# Reshaping a minibinder against a DUF317 protein

The target is a DUF317 domain-containing protein from Streptacidiphilus.

Target sequence: MLTDHEATAVLDLITRRGWAVVATPDGNVHGTSPDGRIYLAWLPEDPSAWSRGIIWDLHVRPEHGPGWRQEFGPDTPSTAVAAFLAALLAPVA

Starting minibinder: MSKNIKNLKEEDRLLIEEGLELLKELIDPELAEYIFELGFRIVEDGESDSSISVRIFRNILIGIVQQRIEQGLPADPEEIMEQFIKIYRAMQ

Computed backbone of the complex, before any changes:
């Protein structure tokens, strides 16, 4: 596999939104929203995550209310993860 | 202080030492040591709910430094720690 394009939809989204994105030497990626309230990890190379069936790890700390987490496995299309994240980032009326 | 860095296993200490050696290949060795020390202070000050593993901790610090080198930015400890703190707090 020359490139893992499964993450592209999500990584392009957060890059366009100005997130701080760090690729680590092991091949994983860690993103942080500009306000620091959302953390997203793409973990293709984390054995612990793989053993639990997780490839995306999302942590949300809203300005008001309790923090929450969402995990996605390798069977979840990255475009669905991107749609989930886009909905999360949309303004709420 | 029962959940602080003082309780690190030998395996975790070896992971830190390996990460530091990798970082010393990228930047001045004294600066690399300083950056890792600053990162440990942040993790040590965190409460028991910290889920960051030693492997993730060292890899994020190295990744930040590599990214700054690619961008032609100096390995300034304050700016590097600002980036690390932002990620660390977002993970909490």
């Amino acid at each position: 596999m020359l490139t893992d394009h499964e993450a592209t939809a999500v990584l392009d989204l957060i890059t366009r939104r100005g997130w701080a994105v760090v690729a680590t030497p092991d091949g994983n990626v860690h993103g942080t929203s500009p306000d620091g309230r959302i953390y997203l990890a793409w973990l293709p190379e984390d054995p612990s995550a793989w053993s639990r069936g997780i490839i995306w790890d999302l942590h949300v700390r809203p300005e008001h209310g309790p923090g929450w987490r969402q995990e996605f496995g390798p069977d979840t299309p990255s475009t669905a993860v991107a749609a989930f994240l886009a909905a999360l980032l949309a303004p709420v009326a | 202080m029962s959940k602080n860095i003082k309780n690190l296993k030998e395996e975790d200490r070896l992971l830190i030492e390996e990460g530091l050696e990798l970082l010393k290949e990228l930047i001045d060795p004294e600066l690399a040591e300083y950056i890792f020390e600053l990162g440990f202070r942040i993790v040590e000050d965190g409460e028991s709910d910290s889920s960051i593993s030693v492997r993730i901790f060292r890899n994020i610090l190295i990744g930040i430094v590599q990214q700054r080198i690619e961008q032609g930015l100096p390995a300034d400890p304050e700016e590097i720690m600002e980036q690390f703190i932002k990620i660390y707090r977002a993970m909490q």

Every structure and every effect on binding described here is a computer prediction, not a measurement.

## The tip of helix 4 and the face of helix 3

The first variant changes the binder's Met91 to Arg and Gln92 to Tyr, and it scores far below the starting design. Met91, at the end of helix 4, originally rests against the target's Tyr39 and hydrogen-bonds through its backbone to His59, while Gln92 only grazes the target's Arg61. The variant has no reliably placed complex, so its contacts cannot be read. Putting a charge beside an aromatic ring that suited methionine may be costly, but either change could be responsible.

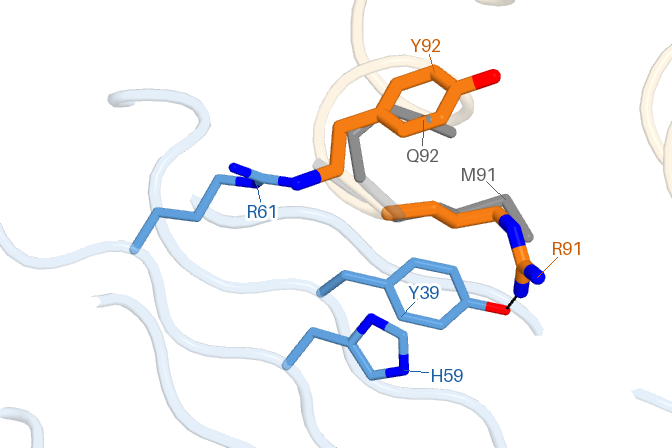
Met91 to Arg and Gln92 to Tyr near the target's Tyr39, His59 and Arg61, with old side chains in gray, new ones in orange and target residues in blue. Only one of the repeated predictions is pictured each time, with dashes for its possible hydrogen bonds; the text follows the consensus of the predictions, so the two can differ.

Changing Ile64 to Val, in the binder's helix 3, brings a large predicted loss. Isoleucine makes a nonpolar contact with Val22 on a target strand, and with valine the model finds no convincing binding arrangement. Valine is just one methyl group smaller, which suggests that this contact depends on reach.

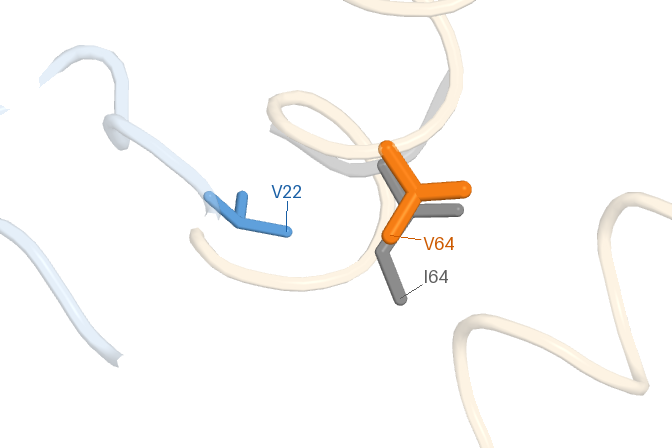
Ile64 to Val, shown with the target's Val22.

A variant with Ile64 changed to Tyr also scores far below the start. Again, the placement is too uncertain to show what becomes of the contact with the target's Val22. A bulky ring with a polar hydroxyl may fit poorly here, so size probably matters in both directions.

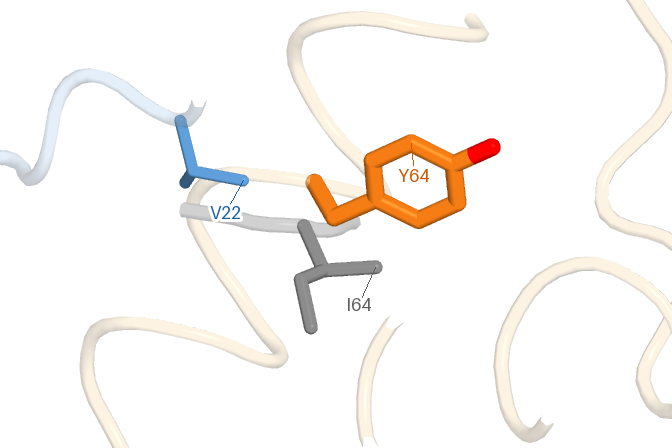
Ile64 to Tyr, shown with the target's Val22.

Changing the binder's Asn59 to Ser is predicted to destabilize the complex severely. From helix 3, asparagine lies against the target's Thr24 and hydrogen-bonds to Asp26 in the adjoining loop. Serine yields no dependable structure of the complex, perhaps because it is too short to do both jobs.

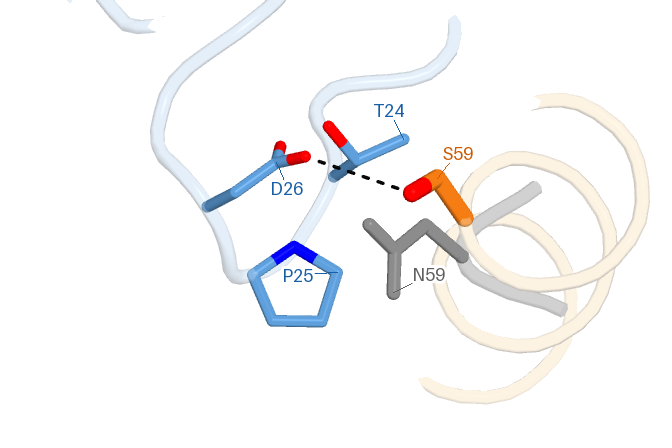
Asn59 to Ser beside the target's Thr24, Pro25 and Asp26.

Changing Met91 to Gln on its own gives a predicted loss. Glutamine keeps both the contact with the target's Tyr39 and the backbone bond to His59. The likely difference is chemical: a polar amide is a poorer partner for that ring than methionine's greasy side chain. The starting design remains the best so far.

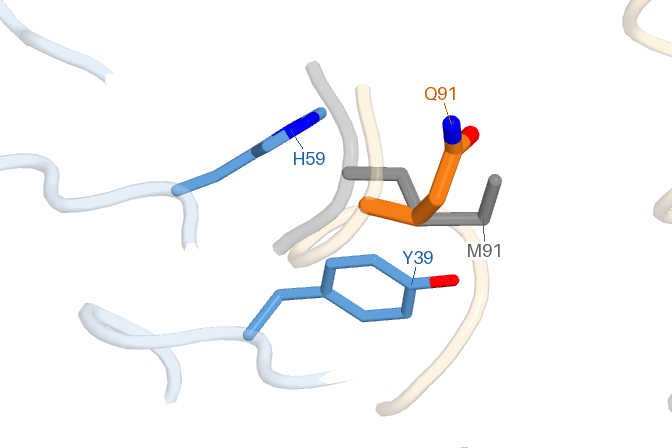
Met91 to Gln with the target's Tyr39 and His59.

## The margins of the interface

With Lys9 changed to Thr, the binder scores above the start. Neither residue at this loop position touches the target consistently, and the backbone hydrogen bond from the binder's Arg89 to the target's Arg61 disappears. The contacts do not explain the gain. Thr9 is carried forward.

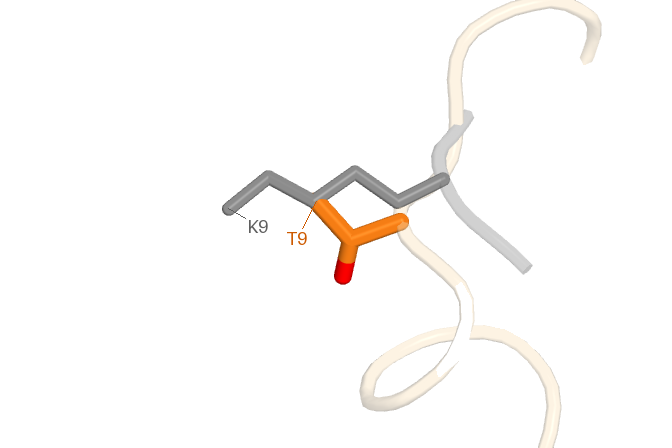
Lys9 to Thr, with no target residue near enough to draw.

Changing Lys86 to Arg, in helix 4, leaves the prediction about level with the best design so far. In that design, lysine only brushes the target's Thr32, whereas arginine hydrogen-bonds to the backbone of Ser33 and Pro34. Such bonds may do little more than replace bonds to water. Lys86 stays.

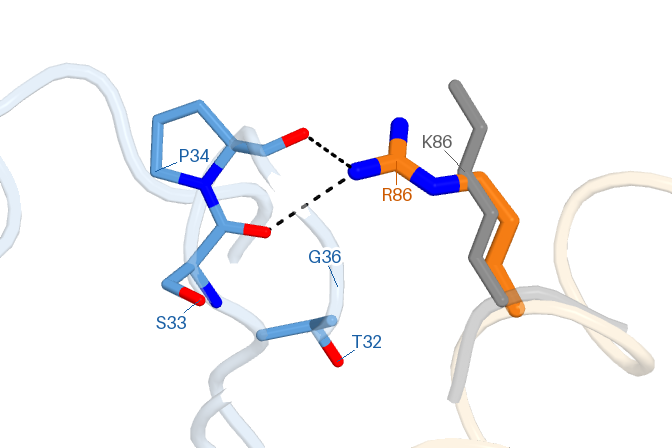
Lys86 to Arg near the target's Thr32, Ser33, Pro34 and Gly36.

Changing the binder's Ile56 to Gln is predicted to stabilize the complex. Isoleucine, in helix 3, makes only glancing contact with the target's His30 and Asp46, and glutamine skims Asp46 alone. A polar side chain may be more comfortable than a poorly buried hydrophobic one beside an acidic residue, although no new bond appears. Gln56 joins Thr9 in the best design so far.

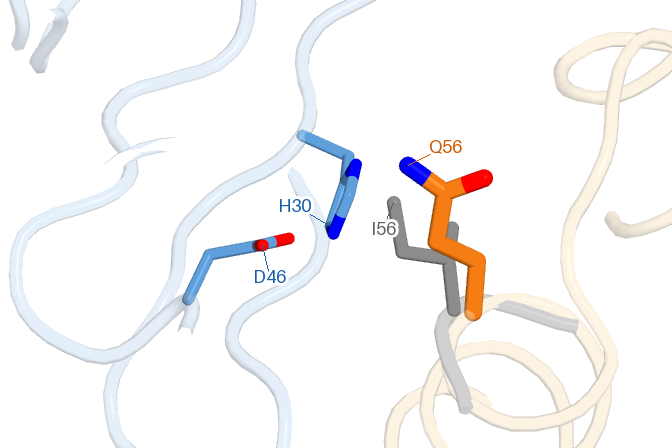
Ile56 to Gln with the target's His30 and Asp46.

## Across the target's strands

The next variant changes Ile64 to Met and Lys86 to Leu, with essentially no predicted difference. Methionine sits on the target's Val22 as isoleucine does. Lys86, which in the current design lies against the target's Thr32 and bonds to the backbone of Pro34, gives way to a leucine touching Thr32 and Gly36. Flexible, nonpolar methionine seems a workable stand-in at position 64, though the two changes could be offsetting each other. Neither is kept.

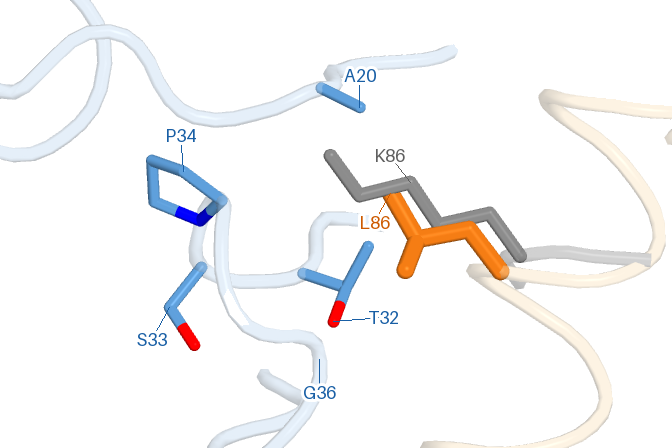
Lys86 to Leu among the target's Ala20, Thr32, Ser33, Pro34 and Gly36.

Changing Ile64 to Thr scores far below the best design so far. Threonine hardly reaches the target's Val22, and the binder's Ile87 also leaves Val22, settling against His30, Gly31 and Thr32 instead. Together with the other variants at position 64, this suggests that a medium-sized nonpolar side chain holds both helices in place over Val22.

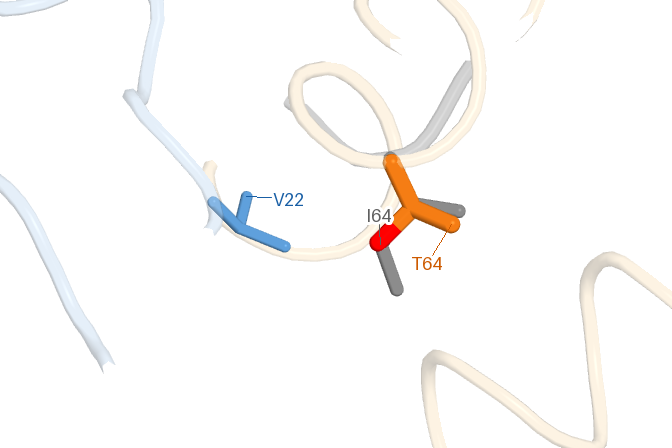
Ile64 to Thr, shown with the target's Val22.

Changing Arg89 to Ser, in helix 4, is predicted to be neutral. Arginine has only a faint contact with the target's Arg61, while serine bonds to it through the backbone. Backbone bonds require no particular side chain, and restoring this one brings no evident benefit. Arg89 is retained.

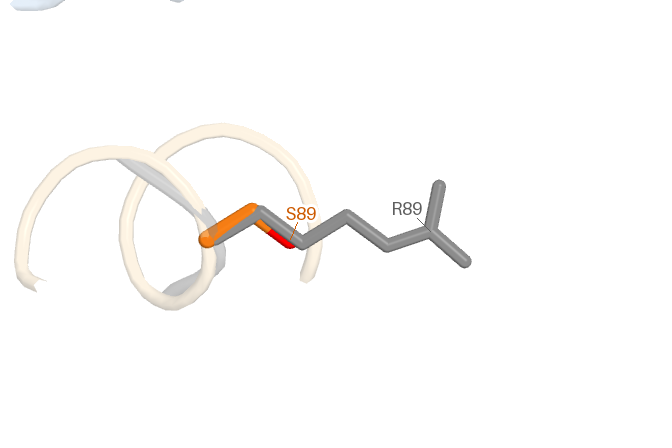
Arg89 to Ser, with no target residue near enough to draw.

Changing Ile62 to Val together with Arg89 to Lys produces a predicted loss. Valine still meets the target's Pro25, and lysine makes the backbone bond to Arg61, but the binder's Asn59 loses its own contact with Pro25. The smaller residue at 62 may loosen helix 3 against this loop, though neither change is tested alone. Both are dropped.

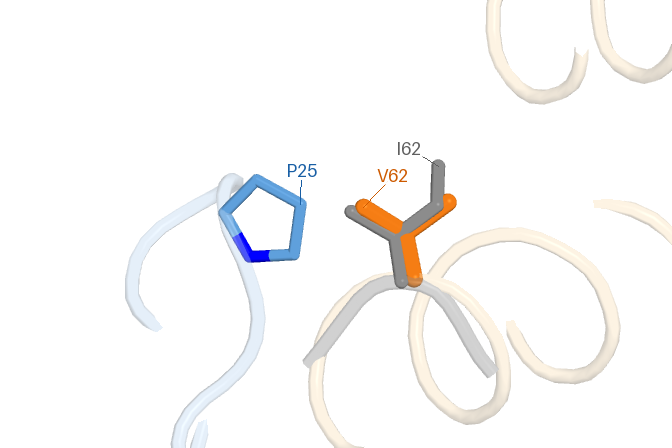
Ile62 to Val beside the target's Pro25.

When Ile60 becomes Leu, the variant scores on a par with the best design so far. Both helix 3 side chains lean on the target's His30, which appears to accept either shape of this nonpolar bulk. Ile60 stays.

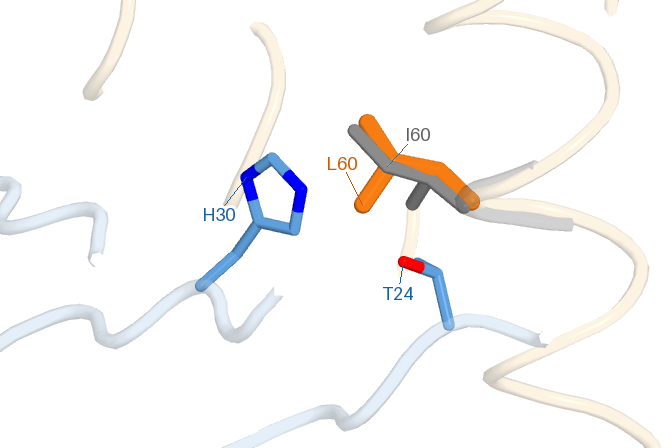
Ile60 to Leu with the target's Thr24 and His30.

## The binder's loops and the Asp26 site

Changing the binder's Ile27 to Gly is predicted to destabilize the complex. This loop position has no lasting contact with the target before or after, so any effect is probably indirect. Glycine removes a hydrophobic side chain and adds flexibility, which could weaken the binder's own fold.

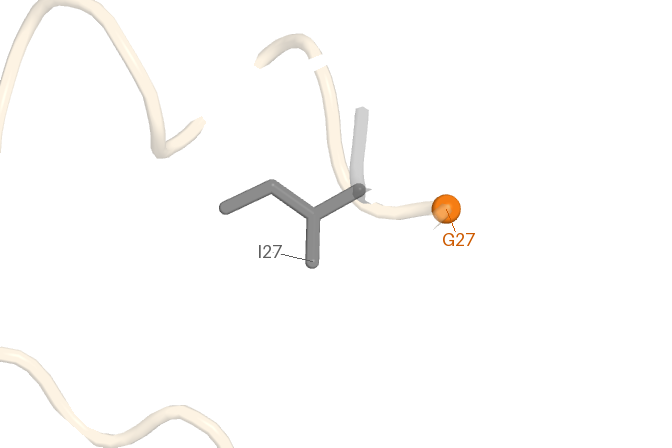
Ile27 to Gly, with no target residue near enough to draw.

Changing Ser50 to Pro and Ser53 to Thr delivers a predicted gain. Neither loop position engages the target steadily, with the old residues or the new. Proline and threonine both restrict the backbone more than serine and might steady the approach to helix 3, but their contributions cannot be separated. Both enter the best design so far.

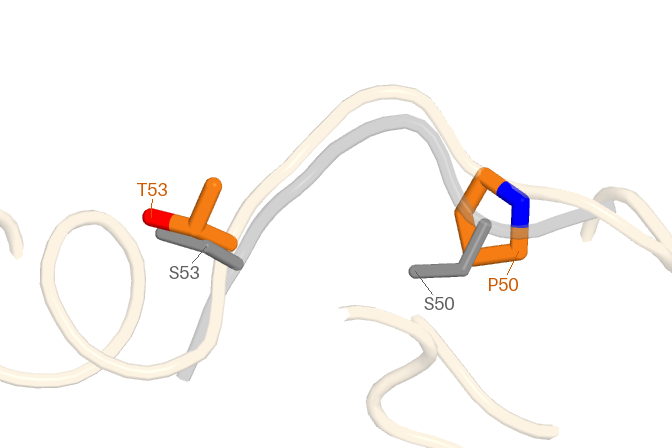
Ser50 to Pro and Ser53 to Thr, with no target residue near enough to draw.

Changing Asn59 to Lys causes a large predicted loss. Asparagine nestles against the target's Thr24, Pro25 and Asp26 and hydrogen-bonds to Asp26. Lysine forms a salt bridge with Asp26 and still touches Thr24, but gives up Pro25. Elsewhere, the binder's Arg55 comes away from the target's Pro47, while Lys86 gains contact with Thr32. With short serine and long lysine both faring badly, asparagine's fit seems to matter more than charge pairing.

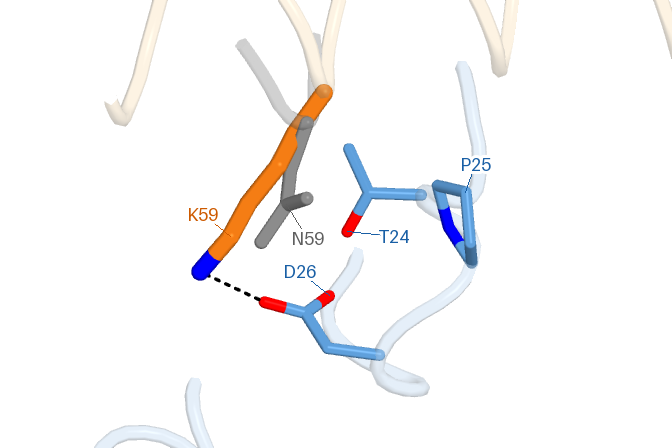
Asn59 to Lys beside the target's Thr24, Pro25 and Asp26.

## The resulting complex

The best design overall carries Lys9 to Thr, Ser50 to Pro, Ser53 to Thr and Ile56 to Gln. It scores far above the start, and its interface is predicted with confidence.

Final minibinder: MSKNIKNLTEEDRLLIEEGLELLKELIDPELAEYIFELGFRIVEDGESDPSITVRQFRNILIGIVQQRIEQGLPADPEEIMEQFIKIYRAMQ

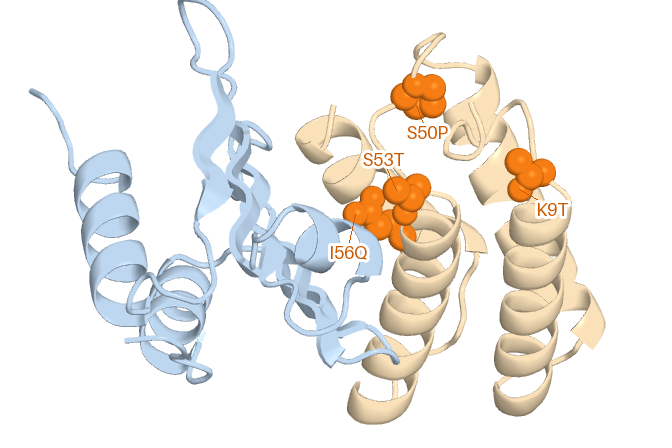
The whole final complex, with the target in pale blue, the binder in pale orange and side chains that differ from the start as orange spheres.

## What this target wants

The predictions favor a mostly nonpolar face on helices 3 and 4, with a few well-placed polar groups. The binder's Ile64 and Ile87 cover the target's Val22, and position 64 calls for a medium-sized hydrophobic residue: isoleucine, or possibly methionine. Position 59 favors asparagine, which fits along the target's Thr24 and Pro25 and bonds to Asp26. Met91 and Ala90 supply nonpolar contact with the target's Tyr39, Ile62 meets Pro25, and either isoleucine or leucine at 60 suits His30. The binder's Gln67 bond to the backbone of the target's Val21 and its Arg55 contact with Pro47 complete the interface, though neither position is varied.

The changes to avoid, on these predictions, are small or bulky polar residues at 64, serine or lysine at 59, glutamine at 91 and glycine at 27. Extra hydrogen bonds from positions 86 and 89 offer no clear advantage. The predicted gains come from keeping the central contacts intact while placing a polar residue at the edge, at 56, and adjusting loops that do not steadily touch the target.